# A nanobody against a putative Pseudomonas quinol monooxygenase

A helix-borne methionine marks this site on the target, a putative quinol monooxygenase from Pseudomonas. Nearby lie an arginine-rich loop and a short stretch of strand. All structures here are computed, and effects on binding are inferred from those models rather than measured.

Target sequence: MFIEGVSTIHIQAAPDHHYELGVRLENIIEDFGAHPDCASYFVSRCTIDLDVWVVSSHWTTYAAMERHFTDPSLGRFMDLLASRAVRRIEFNSFFNKHSGHAVSLIGREAL

Starting nanobody sequence: QVQLQESGGGSVQPGGSLTLSCAASGYTSSIFMMGWFRQAPGKENEGVAAIIRISGYTTYADSVKGRFTISRDNAKDTVYLRMNSLKPEDTAIYYCASSRYGSLEPEDYDYWGQGTQVTVSS

Predicted starting complex, target first:
Amino acid sequence: MFIEGVSTIHIQAAPDHHYELGVRLENIIEDFGAHPDCASYFVSRCTIDLDVWVVSSHWTTYAAMERHFTDPSLGRFMDLLASRAVRRIEFNSFFNKHSGHAVSLIGREAL
Amino acid sequence: QVQLQESGGGSVQPGGSLTLSCAASGYTSSIFMMGWFRQAPGKENEGVAAIIRISGYTTYADSVKGRFTISRDNAKDTVYLRMNSLKPEDTAIYYCASSRYGSLEPEDYDYWGQGTQVTVSS
Repeated sequence: MFIEGVSTIHIQAAPDHHYELGVRLENIIEDFGAHPDCASYFVSRCTIDLDVWVVSSHWTTYAAMERHFTDPSLGRFMDLLASRAVRRIEFNSFFNKHSGHAVSLIGREAL
Repeated sequence: QVQLQESGGGSVQPGGSLTLSCAASGYTSSIFMMGWFRQAPGKENEGVAAIIRISGYTTYADSVKGRFTISRDNAKDTVYLRMNSLKPEDTAIYYCASSRYGSLEPEDYDYWGQGTQVTVSS
């Protein structure tokens, strides 16, 4: 499987709201991983700073990742800011320059 | 890298309206969020409204919900703040700011305009 795009959402919980944030994040992303070009979509919590969460996703096409992160449904993350449950959100997207020339394992097995 | 230029401030009576504009120039593709902040004399900066550049998602401080509207024109790299039903407590210097982050905290904003005065008095 070839990953062309990687996205991270770095989230810093607001004080006194961090214990509920994990459930809210899981509810927000519940349907996002169903896209055929989405290989993974999950919530992680920092093992050292319990106020820090990362939502990670891996995409087989860069175009699908870009479409996803311009979709209005991502406003649900921004609702966390409006409700003051989250202090800060950082979106980063990356393309995987080193995956562009690898032979797909799926291609070899199918042939 | 990014320069911000505000305009549209002034004096109005209570219940009046004003529209502020903020034109961005420079490396505007780096902007994730643009927002308006205000500082009244003797008070800290507070977030008023913000908009995500790409998606157009908006957020507002509770004190201005239903009265203020933030909007964008990405072709002009400009955001607007339409302020209706203005109250004396809205009197402040209004600053446009931009961030690579989603945040309502002033310390997370990278670039700031010079500020424009809004005065609401009878």

Numbering runs sequentially along each chain and follows no antibody scheme. Every substitution is in the binder, and each trial builds on the incumbent, the best design so far.

## CDR3 beside the target's loop and strand

Trial 1 introduces Y101E, and the binder is predicted to bind far less readily. The binder's Y101 rests against the target's R88 and E90, whereas the glutamate variant has no reliable docked model. Losing the ring and bringing a negative charge near E90 may both contribute.

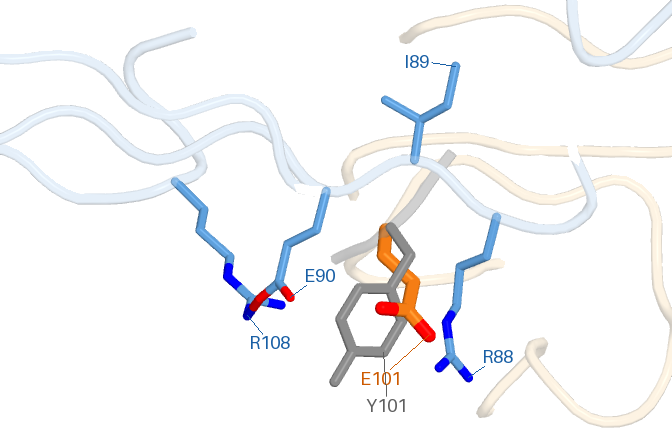
Y101E near target R88, I89 and E90, with the old side chain gray, the new one orange and target residues blue. These views use one predicted model apiece and draw its polar contacts as dashes; the description keeps to bonds found in a majority of the models.

In trial 2, the binder carrying Y101E and L104Y shows a large predicted loss of affinity against the incumbent. The binder's L104 only grazes the target's L81 and R84, and again no dependable complex emerges. Y101E does this alone, so little can be learned about L104Y.

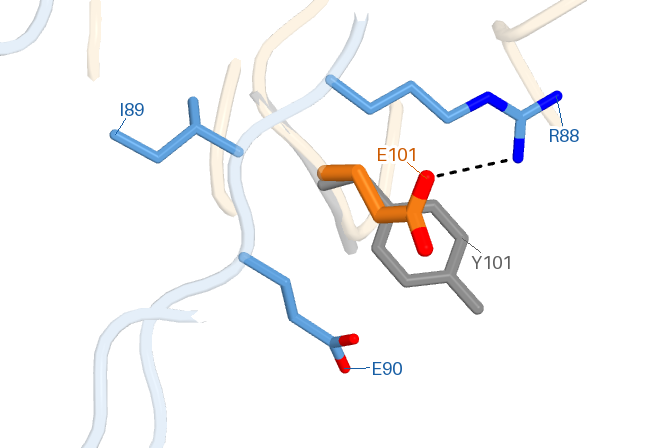
Y101E in trial 2, with target R88, I89 and E90.

For trial 3, modelling suggests that S103F severely hinders recognition. The serine hydrogen-bonds to the backbone of the target's R87, while the variant cannot be placed with confidence. Phenylalanine lacks the hydroxyl and may be too bulky here.

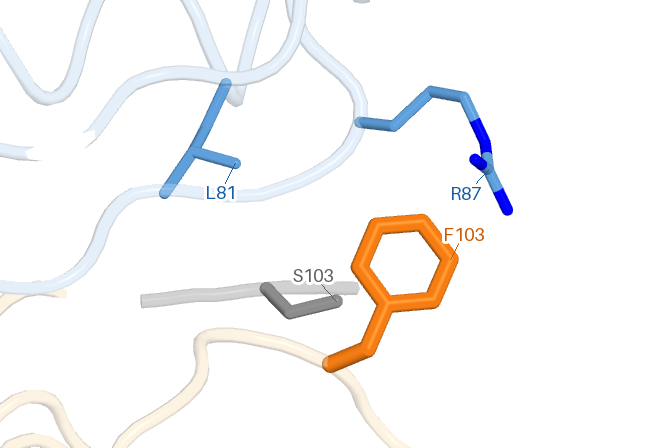
S103F beside target L81 and R87.

In trial 4, G102M is predicted to make the binder stick more tightly. Glycine offers only a backbone hydrogen bond to the target's I89. Methionine keeps it and nestles among the target's F77, M78, L81, I89 and F91. A flexible, nonpolar side chain seems to fill this hydrophobic pocket, outweighing a lost hydrogen bond between binder Y57 and target D79. This design becomes the incumbent.

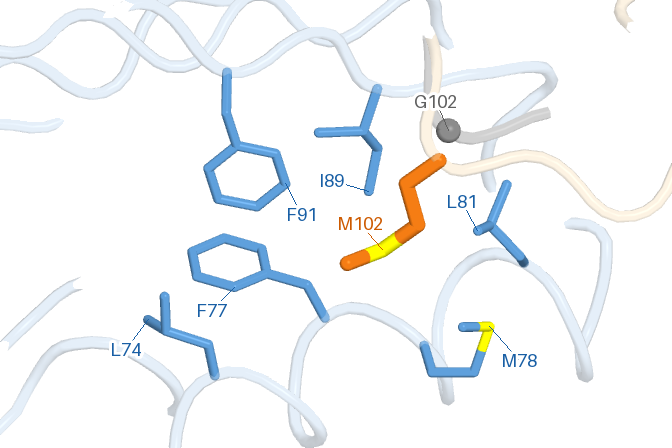
G102M with target F77, M78, L81, I89 and F91.

Trial 5, Y101W, makes for a worse predicted binder. The incumbent's tyrosine lies against the target's R88, I89 and E90. Tryptophan keeps R88 and E90 but loses I89, and binder R100 loses its hydrogen bond to target N92. Together with Y101E, this suggests that the position suits tyrosine's particular size and shape.

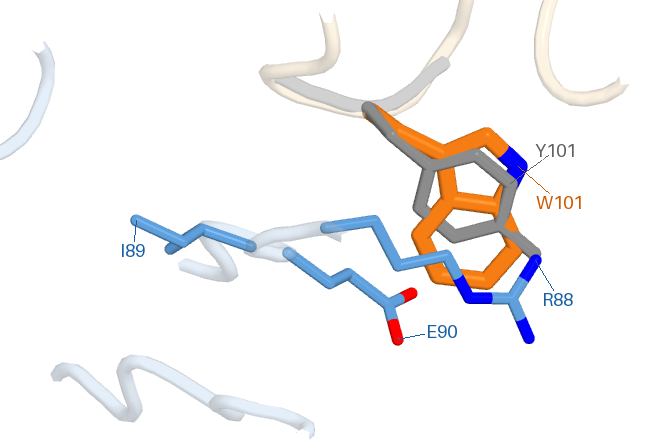
Y101W beside target R88, I89 and E90.

## CDR2 and the helical face

With T59L in trial 6, the binder is expected to bind less readily. Both threonine and leucine contact the target's M78, so the added hydrophobicity reaches no new partner. Binder E105 gains a salt bridge to target R84, while the bond from R100 to target N92 disappears. These contacts do not clearly explain the decline.

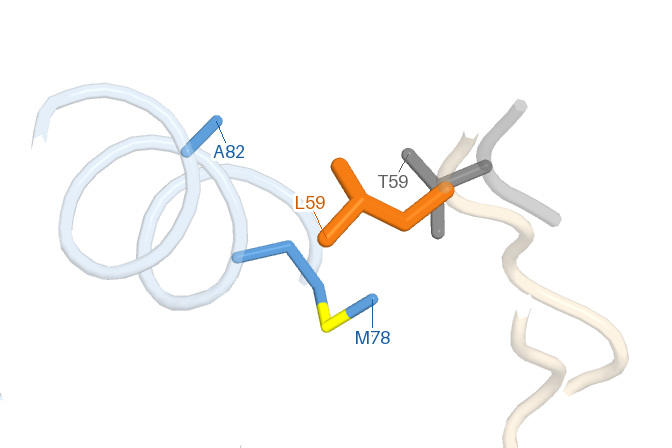
T59L near target M78 and A82.

In trial 7, the binder carrying R53I and T58A shows essentially no change in predicted affinity. Neither position holds a steady target contact before or after, which probably explains the tolerance. Binder E105 again pairs with target R84, without evident benefit, and the incumbent stays.

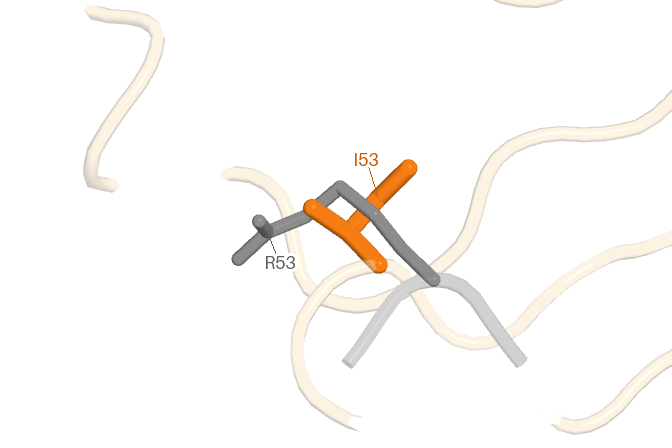
R53I, with no target residue close enough to draw.

For trial 8, modelling suggests that I54R with S55N enhances recognition. Both positions keep their contact with the target's T70. The arginine adds a salt bridge to target E66, the asparagine adds a hydrogen bond to the backbone of target D71, and binder E105 pairs with target R84. Arginine's reach and charge plausibly suit this acidic spot, but the trial cannot divide the credit. Both substitutions enter the incumbent.

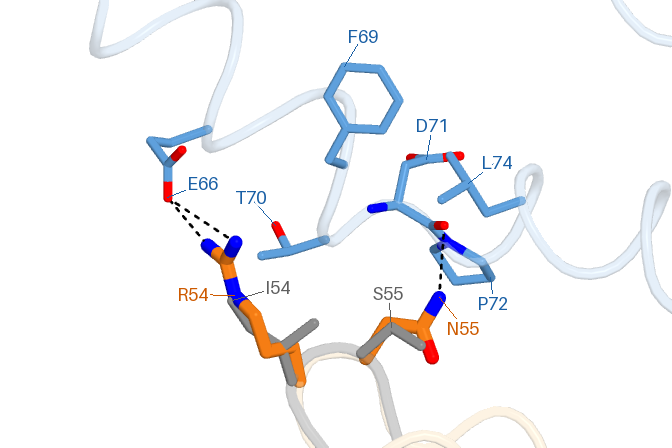
I54R and S55N with target E66, T70 and D71.

In trial 9, the reversions N55S and M102G are predicted to make the binder stick less tightly. Serine loses the bond to target D71 and only brushes T70, while glycine vacates the pocket. Binder M33 and T59 lose touch with target M78, and S103 with target R88. Gains elsewhere, including binder F32 against target M78, apparently fail to compensate. Either reversion could be responsible on this evidence.

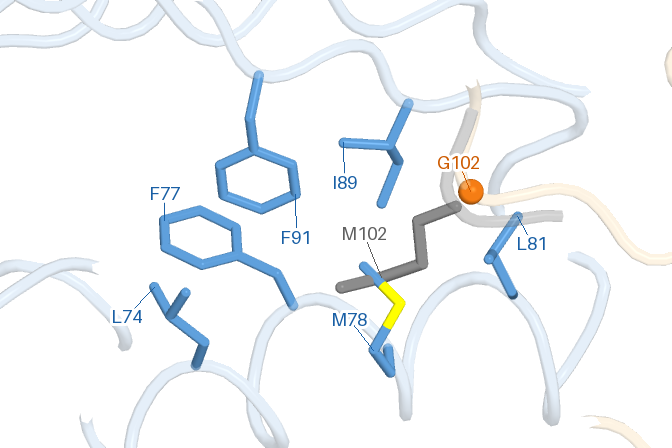
M102G with target F77, M78, L81, I89 and F91.

Trial 10, R54F, makes for a much worse predicted binder. Phenylalanine cannot form the salt bridge to target E66 and scarcely meets T70, and binder N55 loses its bond to target D71. The result suggests that charge and flexibility serve position 54 better than aromatic bulk.

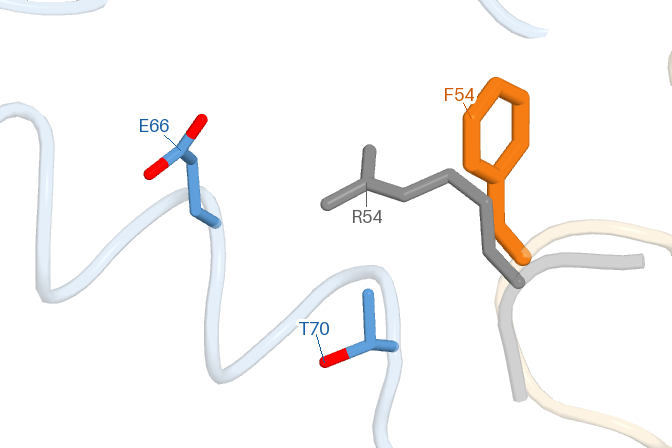
R54F near target E66 and T70.

## CDR3 along the pocket and the arginines

With E105D in trial 11, the binder is predicted to bind about as before. Glutamate pairs with the target's R84, and the shorter aspartate pairs with R87 instead. One salt bridge seems to stand in for the other, and the incumbent keeps E105.

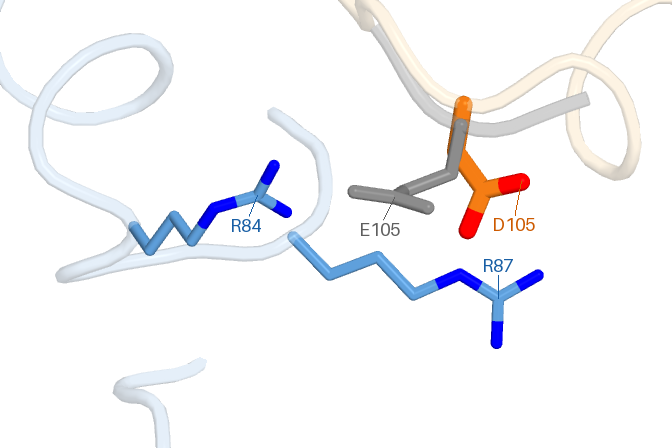
E105D with target R84 and R87.

In trial 12, the binder carrying M102Y and L104V shows a large loss of predicted affinity. The incumbent's M102 fills the pocket and its L104 lies against the target's M78 and L81, but the variant yields no trustworthy pose. A rigid, polar-tipped tyrosine may fit poorly, or valine may be too short. The two effects cannot be separated.

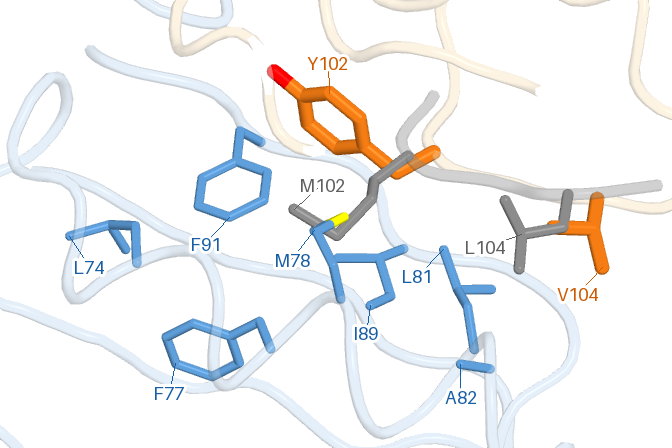
M102Y and L104V near target F77, M78, L81, I89 and F91.

For trial 13, modelling suggests that M102G alone hinders recognition. The backbone bond to target I89 survives, but the pocket contacts vanish. Binder M33 and T59 also leave target M78, and N55 releases target D71. Bonds regained from binder Y57 to target D79 and from E107 to target R87 do not make up the difference. This supports the methionine's contribution and could account for trial 9.

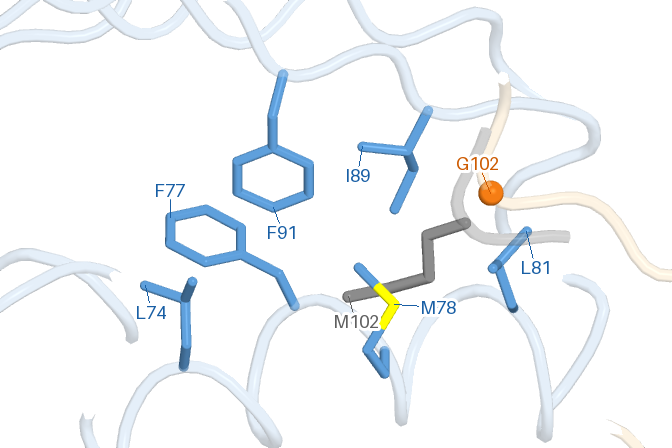
M102G in trial 13, with target F77, M78, L81, I89 and F91.

In trial 14, E107A is predicted to leave the binder sticking much as before. Although E107 pairs with the target's R87 in the starting design, it makes only glancing contact in the incumbent, as does alanine. Its charge appears dispensable here, and the substitution is not carried forward.

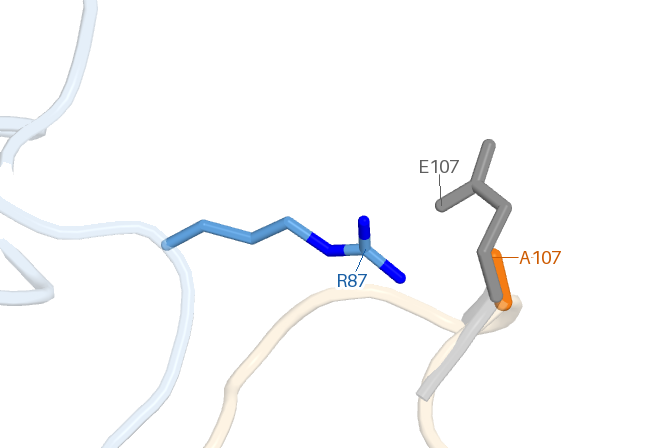
E107A near target R87.

Trial 15, M102E with S103E, makes for a far worse predicted binder. The incumbent has M102 in the pocket and S103 against target R88, and the variant has no credible docked arrangement. Burying a carboxylate among nonpolar residues is probably costly, even with arginines nearby, though neither substitution is tested alone.

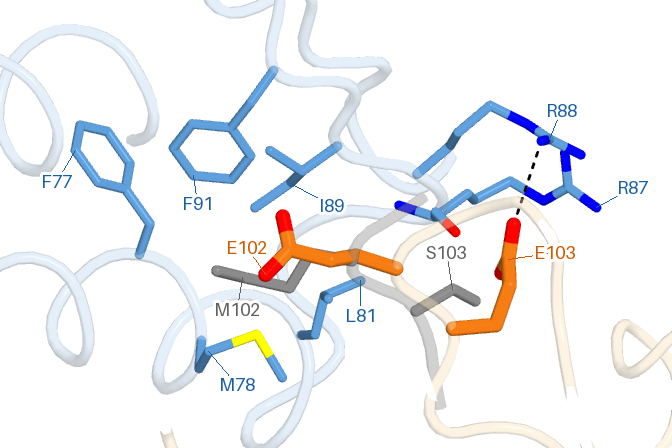
M102E and S103E near target F77, M78, L81, R87, R88, I89 and F91.

With S103G in trial 16, the binder is expected to bind far less readily. Glycine loses serine's contact with target R88 and only skims L81. Binder L104 gains contact with target A82, but binder D108 loses its salt bridges to target R87 and R88. Since phenylalanine also fares badly, serine may provide just the small, polar side chain that keeps this stretch of CDR3 aligned.

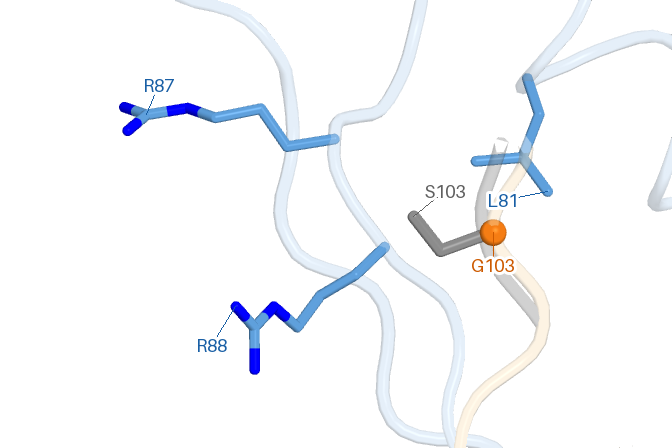
S103G with target L81, R87 and R88.

## CDR2 beside the target's T70

In trial 17, the binder carrying N55A shows a gain in predicted affinity. Alanine keeps the contact with target T70 but gives up the hydrogen bond to D71, while binder F32, in CDR1, gains contact with target L74. The smaller side chain may let the loops settle closer, although the contacts do not establish this. The D71 bond appears unnecessary, and A55 joins the incumbent.

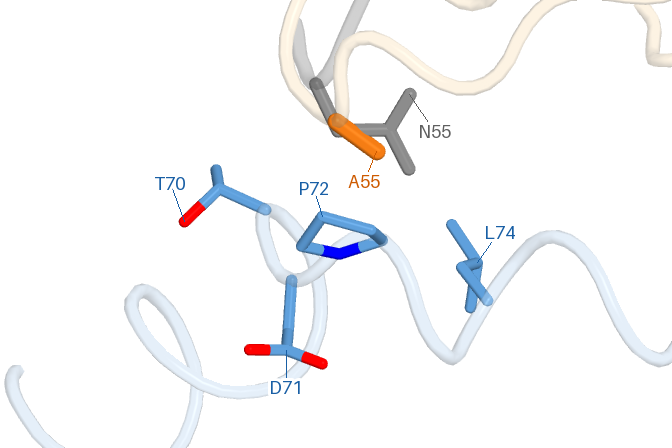
N55A with target T70, D71, P72 and L74.

## The assembled interface

The best design overall comes from trial 17 and carries I54R, S55A and G102M relative to the start. It is predicted to bind far better than the starting nanobody, with a confidently modelled interface.

Final nanobody sequence: QVQLQESGGGSVQPGGSLTLSCAASGYTSSIFMMGWFRQAPGKENEGVAAIIRRAGYTTYADSVKGRFTISRDNAKDTVYLRMNSLKPEDTAIYYCASSRYMSLEPEDYDYWGQGTQVTVSS

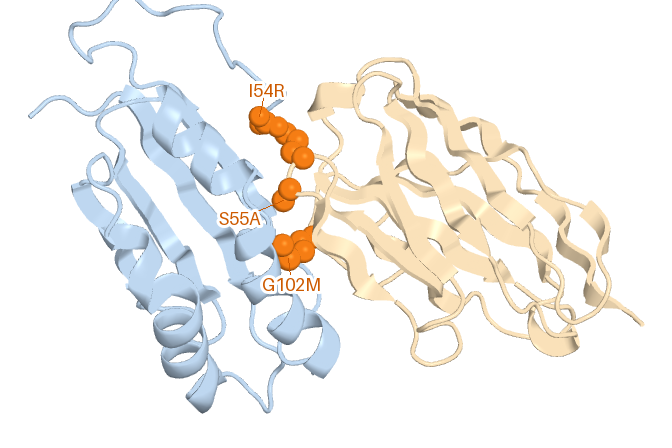
The whole final complex, with the target pale blue, the binder pale orange and side chains that differ from the start as orange spheres.

## What this target wants

The predictions favor a flexible, nonpolar side chain at binder position 102, where methionine fills the pocket formed by target F77, M78, L81, I89 and F91 while its backbone bonds to I89. Binder F32, M33, I52, Y57 and L104 surround this core with further nonpolar contact, largely to target M78.

Beside it, the models prefer tyrosine at 101, against target R88 and E90, and serine at 103, against R87 and R88. Complementary charges line the rim: binder R54 meets target E66, R100 meets E90, and D108 meets R87 and R88. Alanine is favored over asparagine at 55. Either acidic residue serves at 105, and positions 53, 58 and 107 tolerate the substitutions tried.

The predictions argue against glycine at 102, glutamate or tryptophan at 101, phenylalanine or glycine at 103, phenylalanine at 54 and leucine at 59. Tyrosine and glutamate at 102 are also suspect, though each appears only alongside another substitution.